# Mutating a minibinder against a LuxR family regulator

The target is a LuxR family two-component transcriptional regulator. Its binding site is mostly helical, with a loop near the middle and a stretch of the C-terminal tail at one side.

Target sequence: MISVVIADDQTMVRQSFRAVLDAQPDIRVVGEAAEGNTAVALCTELGPDVVLMDVRMPELDGLEATRRIVAGRPEVRVLILTTFDIDEYVFGGLRAGASGFLLKDSPLDDLVTAVRVVSAGNALFAPTITRRLIGEFTRTHASAHTGRALVTELTARETEVLRLIARGLSNAEIAEALVIAEQTAKSHVSRVFAKLGVRDRAQAVMVAYEAGLVVPGSTP

The binder is a 64-residue minibinder with two helices and a closing loop.

Starting sequence: SRAEVDALMFELAELYAQYEHESARASSPEDRRRIKVKYRNLFFPVALKLAEVIPPGNTLADLF

Predicted starting complex, target first:
């Protein structure tokens, strides 16, 4: 039985989350808080397995509440729910000791899954949050421009190879997609790296994003 | 440092590209859920390191 405290200042949100979570055979909501001070007090008293922590609450915000809960009850797993300002709240929450992050508007099925994952001792960093961080980084970093200029120097074949790299294909998968030997695909990949002045796939992926060749999260 | 942030963001981007690739090839909702859990676990330590190297109160934009 996974015990949960819900900390959110919006009554309708708490009612919705309670209804979904209490419907699960392995989950029970043992407390609710409308503000951060109450959330800290409940977690100290009850020692729940998981607290759902809204970041924006009156009096004591969710980041400070998270910090206090983790300091006083390190076994309590904090799952932060956020709607905006991904960079500021995400990094602040990680520094405060949060075990996971989810967008508040995520499907309720994702909420149930996240509670189970976090209660089992696993960390959770949502792909949608990851996508938004990458998007912000590429927009602000794009003024670096060096890799983007070099992308225009690639042949059509080399551009196709770079696109496949940025879509996450391995050398074997690139070979399959292009109907070539794996060793030939490896040579193409190496040549693309050399032309772009990058040392590894991670750098090549970022260059492709900066150049607009692949948009993170655009894959169907 | 800026170099550290860049390296970590490059790593995160590669993991995300792999996540999208595996997700697109998933054959069932159950497979898609398993892939989501796998990558949530892989993203977290990179994001945590990012939080350690970015000064408190700053965003990614503040570093460029």
């Amino acid at each position: 039985m996974i015990s949960v405290v819900i900390a959110d200042d919006q009554t309708m949100v708490r009612q919705s989350f309670r209804a979904v979570l209490d419907a699960q055979p392995d989950i029970r909501v043992v407390g609710e808080a409308a503000e951060g001070n109450t959330a800290v007090a409940l977690c100290t008293e009850l020692g729940p397995d998981v607290v759902l922590m809204d970041v924006r609450m009156p009096e004591l915000d969710g980041l400070e509440a998270t910090r206090r809960i983790v300091a006083g009850r390190p076994e309590v797993r904090v799952l932060i729910l956020t709607t905006f300002d991904i960079d500021e709240y995400v990094f602040g929450g990680l520094r405060a000791g949060a075990s996971g992050f989810l967008l508040k508007d995520s499907p309720l099925d994702d909420l149930v899954t996240a509670v189970r994952v976090v209660s089992a001792g696993n960390a959770l960093f949502a792909p949608t949050i990851t996508r938004r961080l990458i998007g912000e980084f590429t927009r602000t970093h794009a003024s670096a421009h060096t890799g983007r200029a070099l992308v225009t120097e690639l042949t059509a074949r080399e551009t196709e190879v770079l696109r496949l790299i940025a879509r996450g294909l391995s050398n074997a998968e690139i070979a399959e997609a292009l109907v070539i030997a794996e060793q030939t695909a490896k040579s193409h990949v190496s040549r693309v790296f050399a032309k772009l002045g990058v040392r590894d796939r991670a750098q090549a992926v970022m260059v492709a994003y900066e150049a607009g060749l692949v948009v993170p999260g655009s894959t169907p | 440092s800026r170099a550290e942030v860049d390296a970590l963001m490059f790593e995160l981007a590669e993991l995300y590209a792999q996540y999208e690739h595996e997700s697109a090839r998933a054959s069932s909702p159950e497979d898609r859920r398993r892939i989501k859990v796998k990558y949530r676990n892989l993203f977290f330590p990179v994001a945590l390191k990012l939080a350690e190297v970015i000064p408190p109160g700053n965003t990614l934009a503040d570093l460029f």

Every structure and binding outcome here comes from computation, not experiment. Each round mutates the parent sequence, meaning the best design so far. Residues numbered up to 64 are the binder's, and all higher numbers are the target's.

## Round 1: E to F at position 14, Y to I at 16, R to K at 25

Phenylalanine replaces E14, which rests on the target's R201 and A202. Isoleucine replaces Y16, which spans P127, T130, R131, I134, P216 and G217, and lysine replaces R25, which grazes E173.

The predicted consequence is greatly weakened binding. The variant cannot be placed reliably on the target. Losing the broad tyrosine contact is a plausible cause, but the mutations are not tested separately.

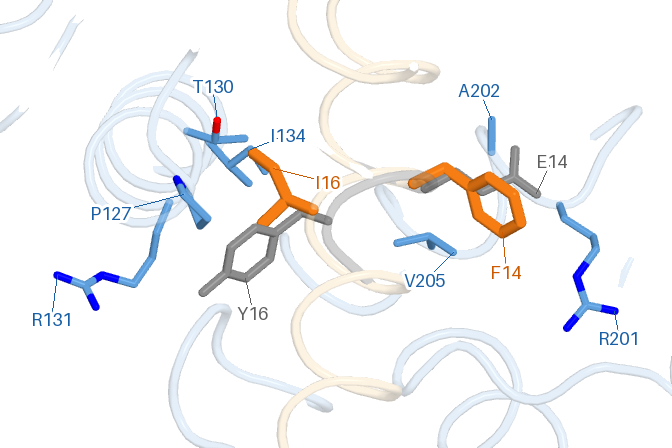
Y to I at position 16 and E to F at 14, overlaid on the parent pose near P127, I134 and R201, with old side chains gray, new ones orange and target residues blue. The close-ups each come from a single predicted structure, whose polar contacts are dashed; a bond that most other predictions lack is treated as absent in the text.

## Round 2: A to W at position 51

Tryptophan replaces A51, which lies against F91 and L94 from the second helix and hydrogen-bonds to R95 through its backbone.

Introduced into the binder, it compromises predicted affinity. No dependable pose emerges; the indole may be too large for this spot.

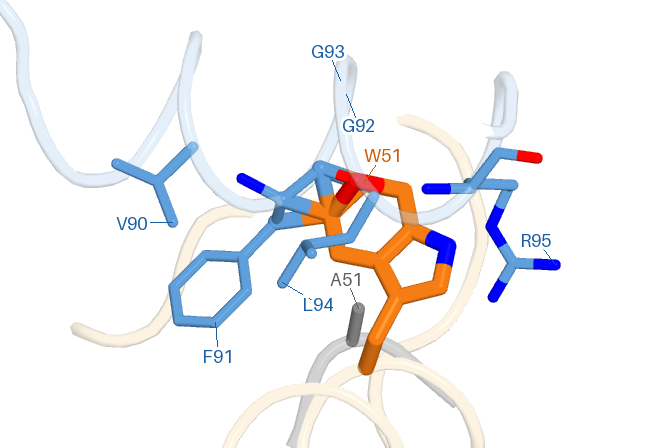
A to W at position 51, beside the target's F91, L94 and R95.

## Round 3: R to V at position 25, F to V at 43, A to E at 61

Valines replace R25, at the fringe near E173, and F43, which covers F125, P127 and T130. Glutamate replaces A61, which skims E136 and T140.

Per the model, the set probably lowers affinity sharply. The binding geometry is uncertain, though a short valine seems unlikely to cover the same surface as a phenyl ring.

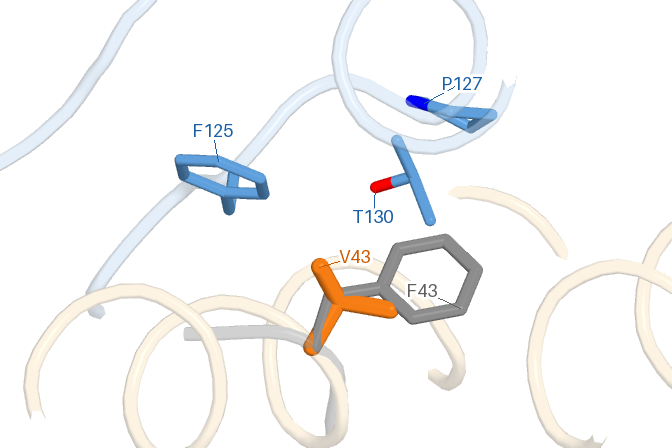
F to V at position 43, overlaid on the parent pose near the target's F125, P127 and T130.

## Round 4: F to L at position 43

Leucine alone now replaces the ring that lies on F125, P127 and T130.

The model flags this as probably looser than the parent sequence. There is no trustworthy pose to inspect, but the result suggests that hydrophobicity is not enough here without the ring's size or flatness.

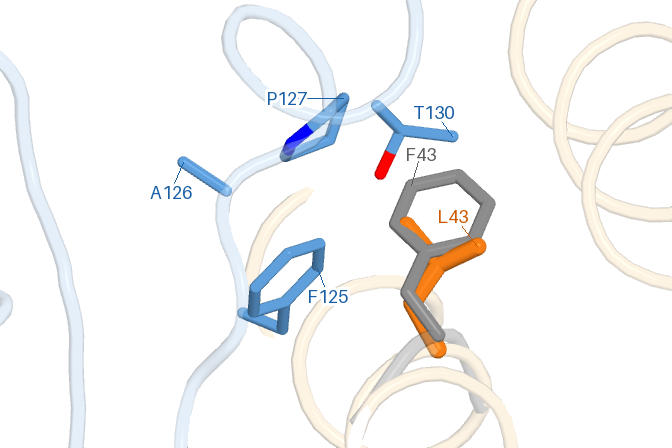
F to L at position 43, beside the target's F125, P127 and T130.

## Round 5: D to R at position 6, F to A at 10, K to F at 36

Arginine replaces D6, which hardly reaches F137 and H141. Alanine replaces F10, which contacts F137, A202, Q203 and M206. Phenylalanine replaces K36, the salt-bridge partner of D110.

The computed consequence is greatly strengthened binding, and this variant becomes the parent sequence. R6 lies on F137 and forms a salt bridge with E210, A10 keeps A202 and M206, and F36 meets D110, T113 and A114. Elsewhere, E20 gains a hydrogen bond to T219. The new charge pair, relief of crowding and added nonpolar packing could each contribute.

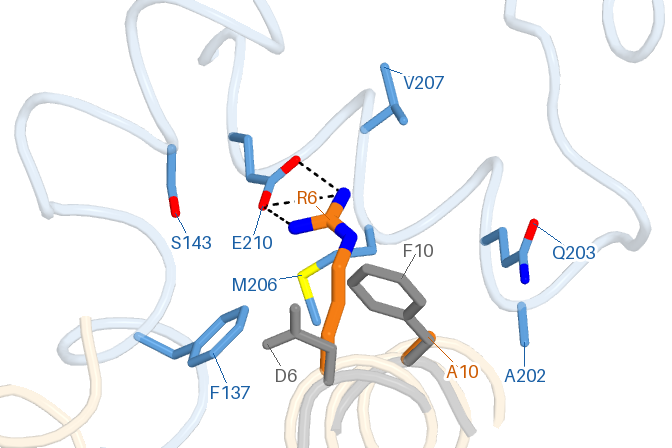
F to A at position 10 and D to R at 6, near the target's F137, A202, M206 and E210.

## Round 6: A to S at position 51

Serine adds a hydroxyl to the small side chain facing F91 and L94.

Once in the binder, it improves predicted affinity and is carried forward. S51 keeps the same packing and the backbone hydrogen bond to R95, so the contacts do not explain the gain.

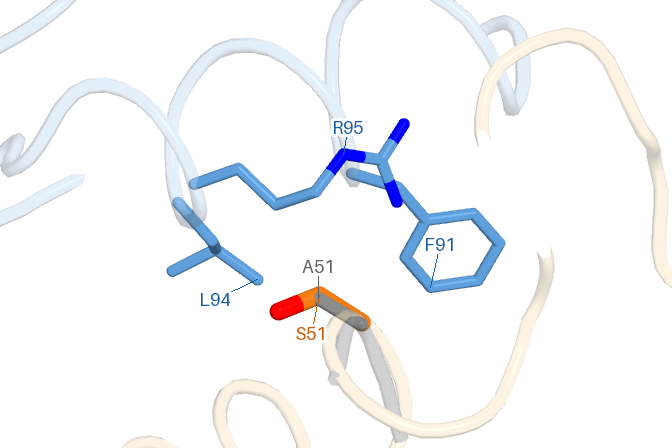
A to S at position 51, beside the target's F91, L94 and R95.

## Round 7: R to M at position 6, E to R at 20, R to M at 40

Methionines replace R6, paired with E210, and R40, which lies along L124, F125 and P127. Arginine replaces E20, which hydrogen-bonds to T219 and the G217 backbone.

According to the model, these mutations probably lower affinity. M6 touches F137 and H141 but cannot form the salt bridge, and R20 loses both hydrogen bonds. M40 retains the loop contacts and a backbone hydrogen bond with F125. The lost polar interactions are a reasonable, unproven explanation.

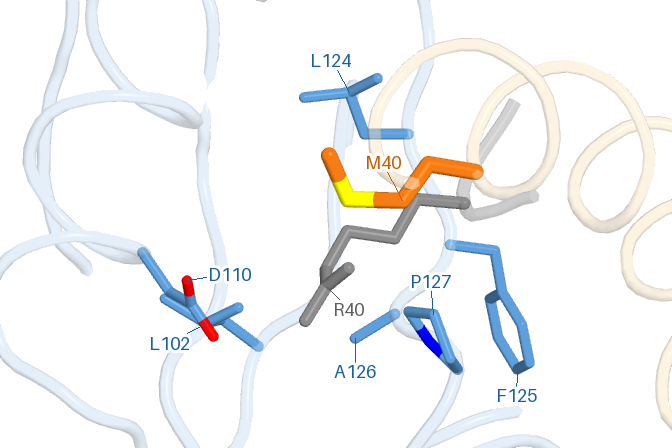
R to M at position 40, near the target's L124, F125, A126 and P127.

## Round 8: R to L at position 25, F to I at 43, L to I at 50

Leucine replaces R25, near E173. Isoleucines replace F43, on F125, P127 and T130, and L50, on F91.

The set is flagged as probably much looser than the parent sequence. L25 and I50 keep their predecessors' contacts, while I43 reaches only F125. That shrunken footprint is a likely contributor, consistent with round 4.

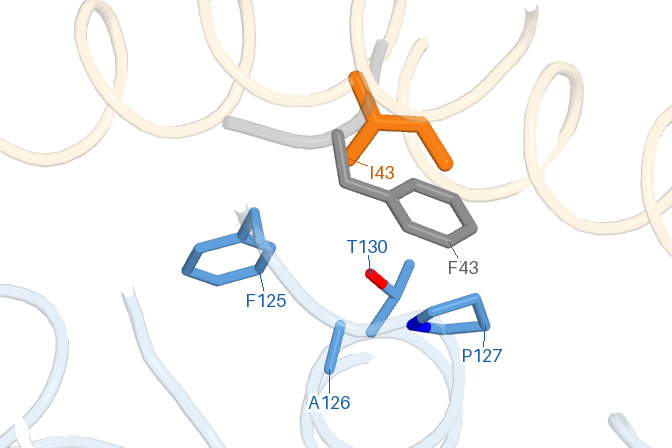
F to I at position 43, beside the target's F125, P127 and T130.

## Round 9: E to Y at position 14

Tyrosine replaces the first-helix glutamate that rests on R201 and A202.

Weakened binding is the predicted consequence. Y14 touches the same residues, but the backbone hydrogen bond between R40 and F125 disappears. An acid may suit the positively charged R201 better, or the ring may shift the binder.

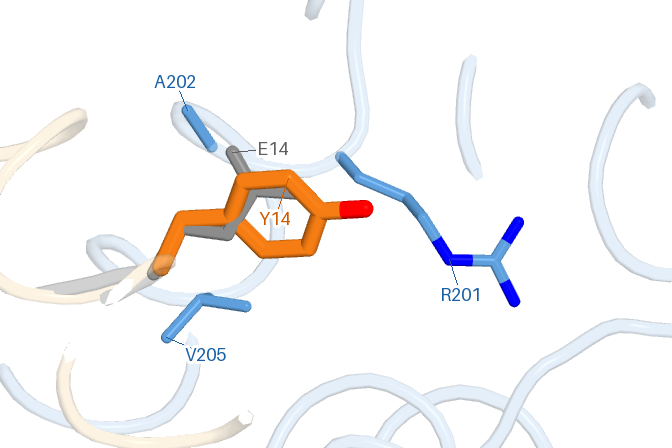
E to Y at position 14, near the target's R201, A202 and V205.

## Round 10: T to Y at position 59

Tyrosine replaces T59, which sits against D87 from the binder's closing loop.

Introduced there, it leaves modelled affinity severely compromised. Y59 only brushes D87 and E88, while V37 leaves V117 and N41 loses a hydrogen bond to N122. The ring probably cannot tuck in where the compact threonine does.

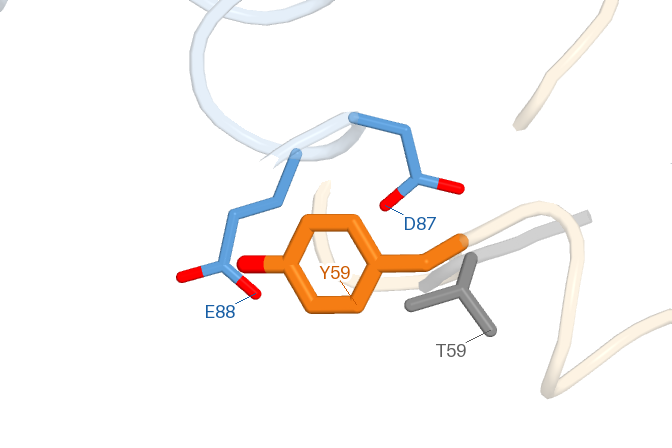
T to Y at position 59, beside the target's D87 and E88.

## Round 11: A to Q at position 13, R to K at 25, A to I at 47

Glutamine replaces A13, on Y209; lysine replaces R25, near E173; and isoleucine replaces A47, on F125.

Per the model, affinity probably falls steeply. Q13 meets I134 instead of Y209, K25 has no stable partner, and I47 reaches L133 as well as F125. Meanwhile M9 loses L133 and A10 loses A202. Enlarging two closely packed alanines may push neighbors out of place.

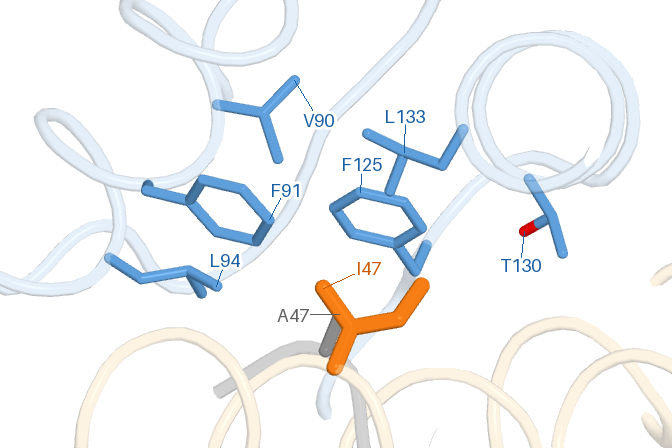
A to I at position 47, near the target's F91, L94, F125 and L133.

## Round 12: R to K at position 6, Q to T at 18, F to N at 36

Lysine replaces R6, on F137 and E210. Threonine replaces Q18, which grazes G168, and asparagine replaces F36, on D110, T113 and A114.

The model marks the combination as probably looser than the parent sequence. K6 hydrogen-bonds to H141 instead of pairing with E210, T18 remains marginal, and N36 merely skims P127. Either the lost salt bridge or the lost aromatic packing could be responsible.

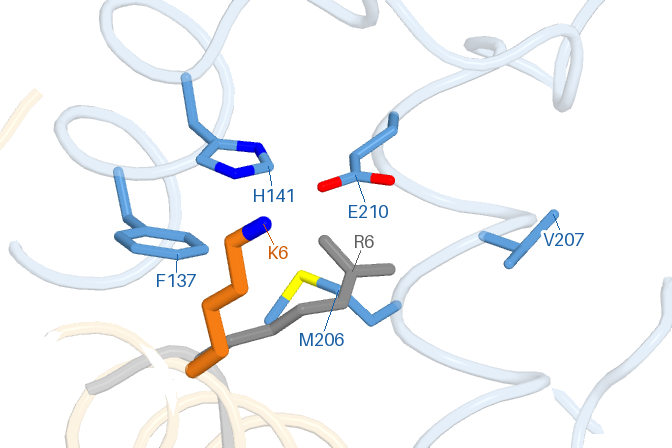
R to K at position 6, near the target's F137, H141 and E210.

## Round 13: A to L at position 47

Leucine alone replaces the alanine whose methyl group meets F125.

The expected consequence is much weaker binding. L47 gains no new partner, while F36 slides from D110 and T113 toward L124 and P127, and V37 leaves V117. As with isoleucine, extra bulk here seems to unseat the binder.

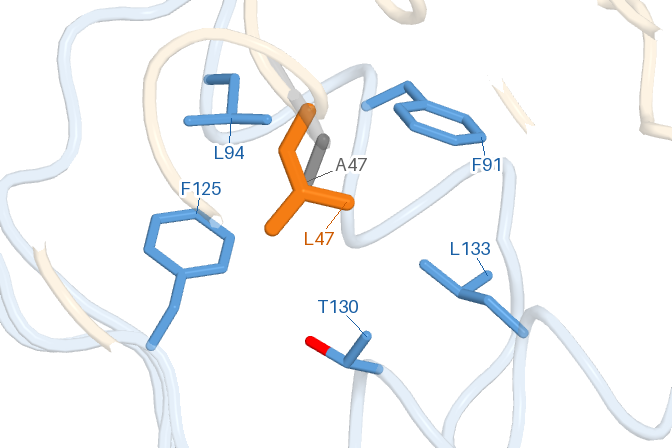
A to L at position 47, near the target's F91, L94, F125 and L133.

## Round 14: M to L at position 9, G to Y at 57, L to V at 60

Leucine replaces M9, on L133, I134 and F137, and tyrosine replaces G57, which brushes R95. Valine replaces L60, which contacts L133 and F137 and hydrogen-bonds to D87 through its backbone.

Introduced together, they badly compromise predicted affinity. The model settles on no clear pose. M9 and L60 share a hydrophobic patch that shorter-reaching replacements may cover poorly, and losing glycine may also strain the loop.

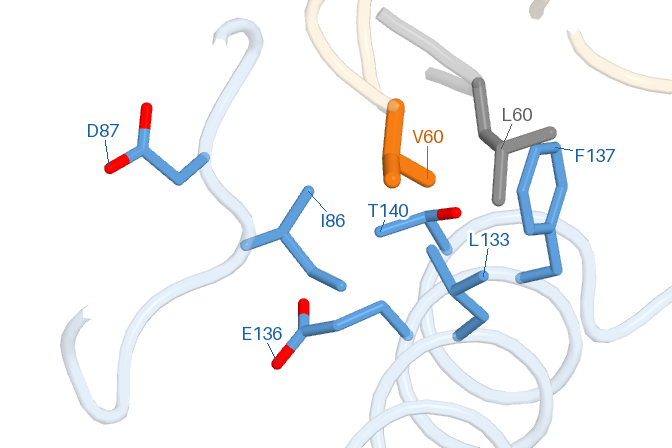
L to V at position 60, near the target's D87, L133 and F137.

## Round 15: F to L at position 44

Leucine replaces F44, whose ring nestles among L94, S99, A123, L124 and F125.

By the model's estimate, this probably reduces affinity greatly. L44 retains only A123 and F125, and the backbone hydrogen bond between R40 and F125 is lost. The ring apparently fills a hollow that leucine cannot span.

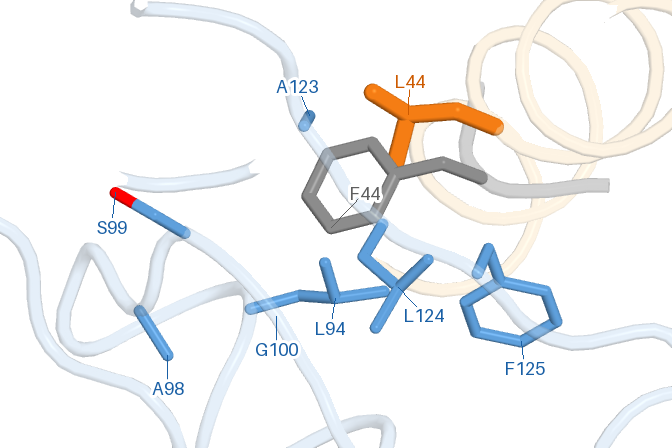
F to L at position 44, among the target's L94, S99, A123 and F125.

## Round 16: R to Y at position 6, L to M at 48, S to A at 51

Tyrosine replaces R6, the partner of E210. Methionine replaces L48, on L94, and S51, on F91 and L94, returns to alanine.

This set is flagged as probably far looser than the parent sequence. Y6 contacts F137 and M206 and trades the E210 salt bridge for a hydrogen bond. M48 and A51 keep the earlier contacts. Undoing round 6 and removing the charge may both matter.

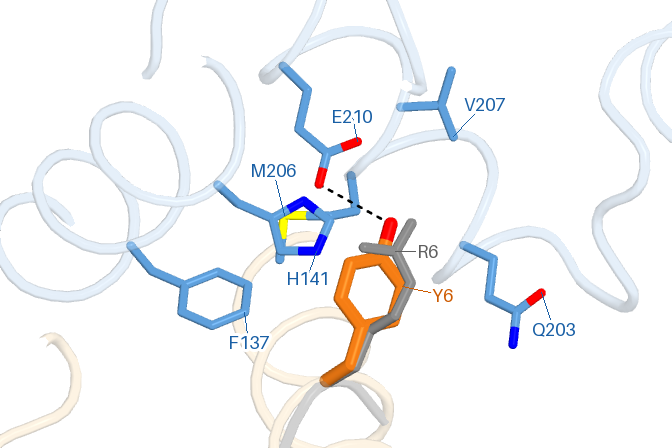
R to Y at position 6, near the target's F137, M206 and E210.

## Round 17: R to K at position 40

Lysine replaces R40, which lies along L124, F125 and P127 and pairs its backbone with that of F125.

The modelled consequence is weakened binding. K40 turns toward V117 and L124 and hydrogen-bonds to the A123 backbone, while the bond with F125 disappears. Since the charge is unchanged, losing that backbone pairing is a likely cause.

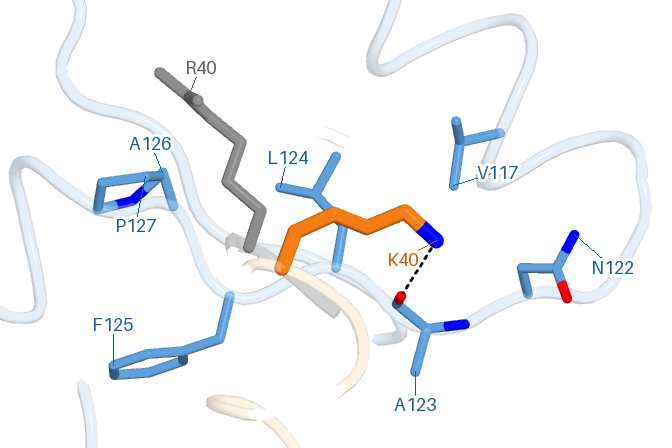
R to K at position 40, near the target's V117, A123, L124 and F125.

## Round 18: R to G at position 40

Glycine removes the side chain that lies along L124, F125 and P127.

Introduced into the binder, it improves predicted affinity and is kept. G40 preserves the backbone hydrogen bond with F125, F36 now reaches L102 and L124, and R33 forms a salt bridge with D109. The backbone seems to matter most at this position, and removing the side chain may make room for the F36 ring one helical turn away.

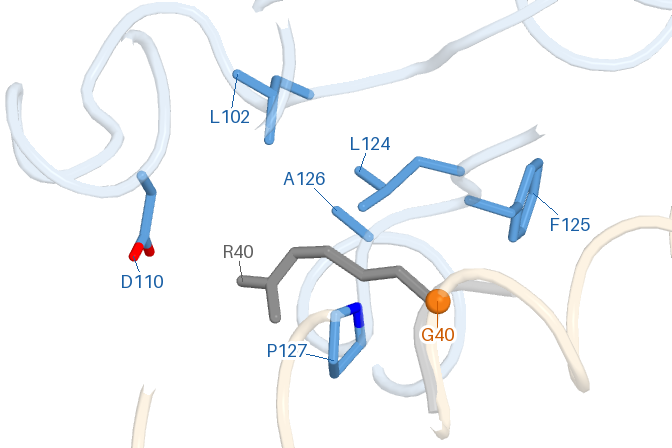
R to G at position 40, near the target's L102, L124, F125 and P127.

## The resulting design

The round 18 variant is the best of the series and is predicted to bind far better than the start. It carries D to R at position 6, F to A at 10, K to F at 36, R to G at 40 and A to S at 51.

Final sequence: SRAEVRALMAELAELYAQYEHESARASSPEDRRRIFVKYGNLFFPVALKLSEVIPPGNTLADLF

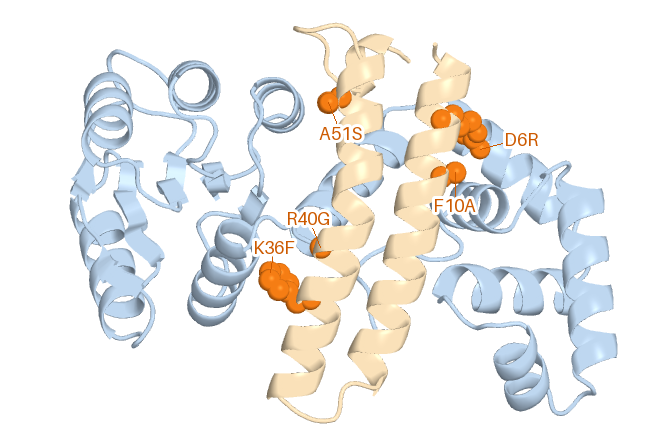
The whole final complex, with the target pale blue, the binder pale orange and side chains that differ from the start shown as orange spheres.

## What this target wants from a binder

The predictions favor a second helix that fits closely around the target's F125. That means phenylalanines at binder positions 43 and 44, alanine at 47, and glycine at 40 with its backbone hydrogen bond intact. Serine is preferred at 51, beside F91 and L94, and a compact threonine at 59, beside D87.

On the first helix, M9 and Y16 cover the target's surface from P127 to F137, and glutamate is favored over tyrosine at 14. Arginine at 6, paired with E210, is favored together with alanine at 10 and phenylalanine at 36. The evidence for positions 6, 9, 10, 16 and 36 comes only from combined mutations.

The predictions argue against aliphatic replacements for the central rings, added bulk at 47, large aromatics at 51 or 59, and lysine at 40. Even mutations that conserve charge or hydrophobicity can cost predicted affinity here, apparently because this surface depends so closely on shape.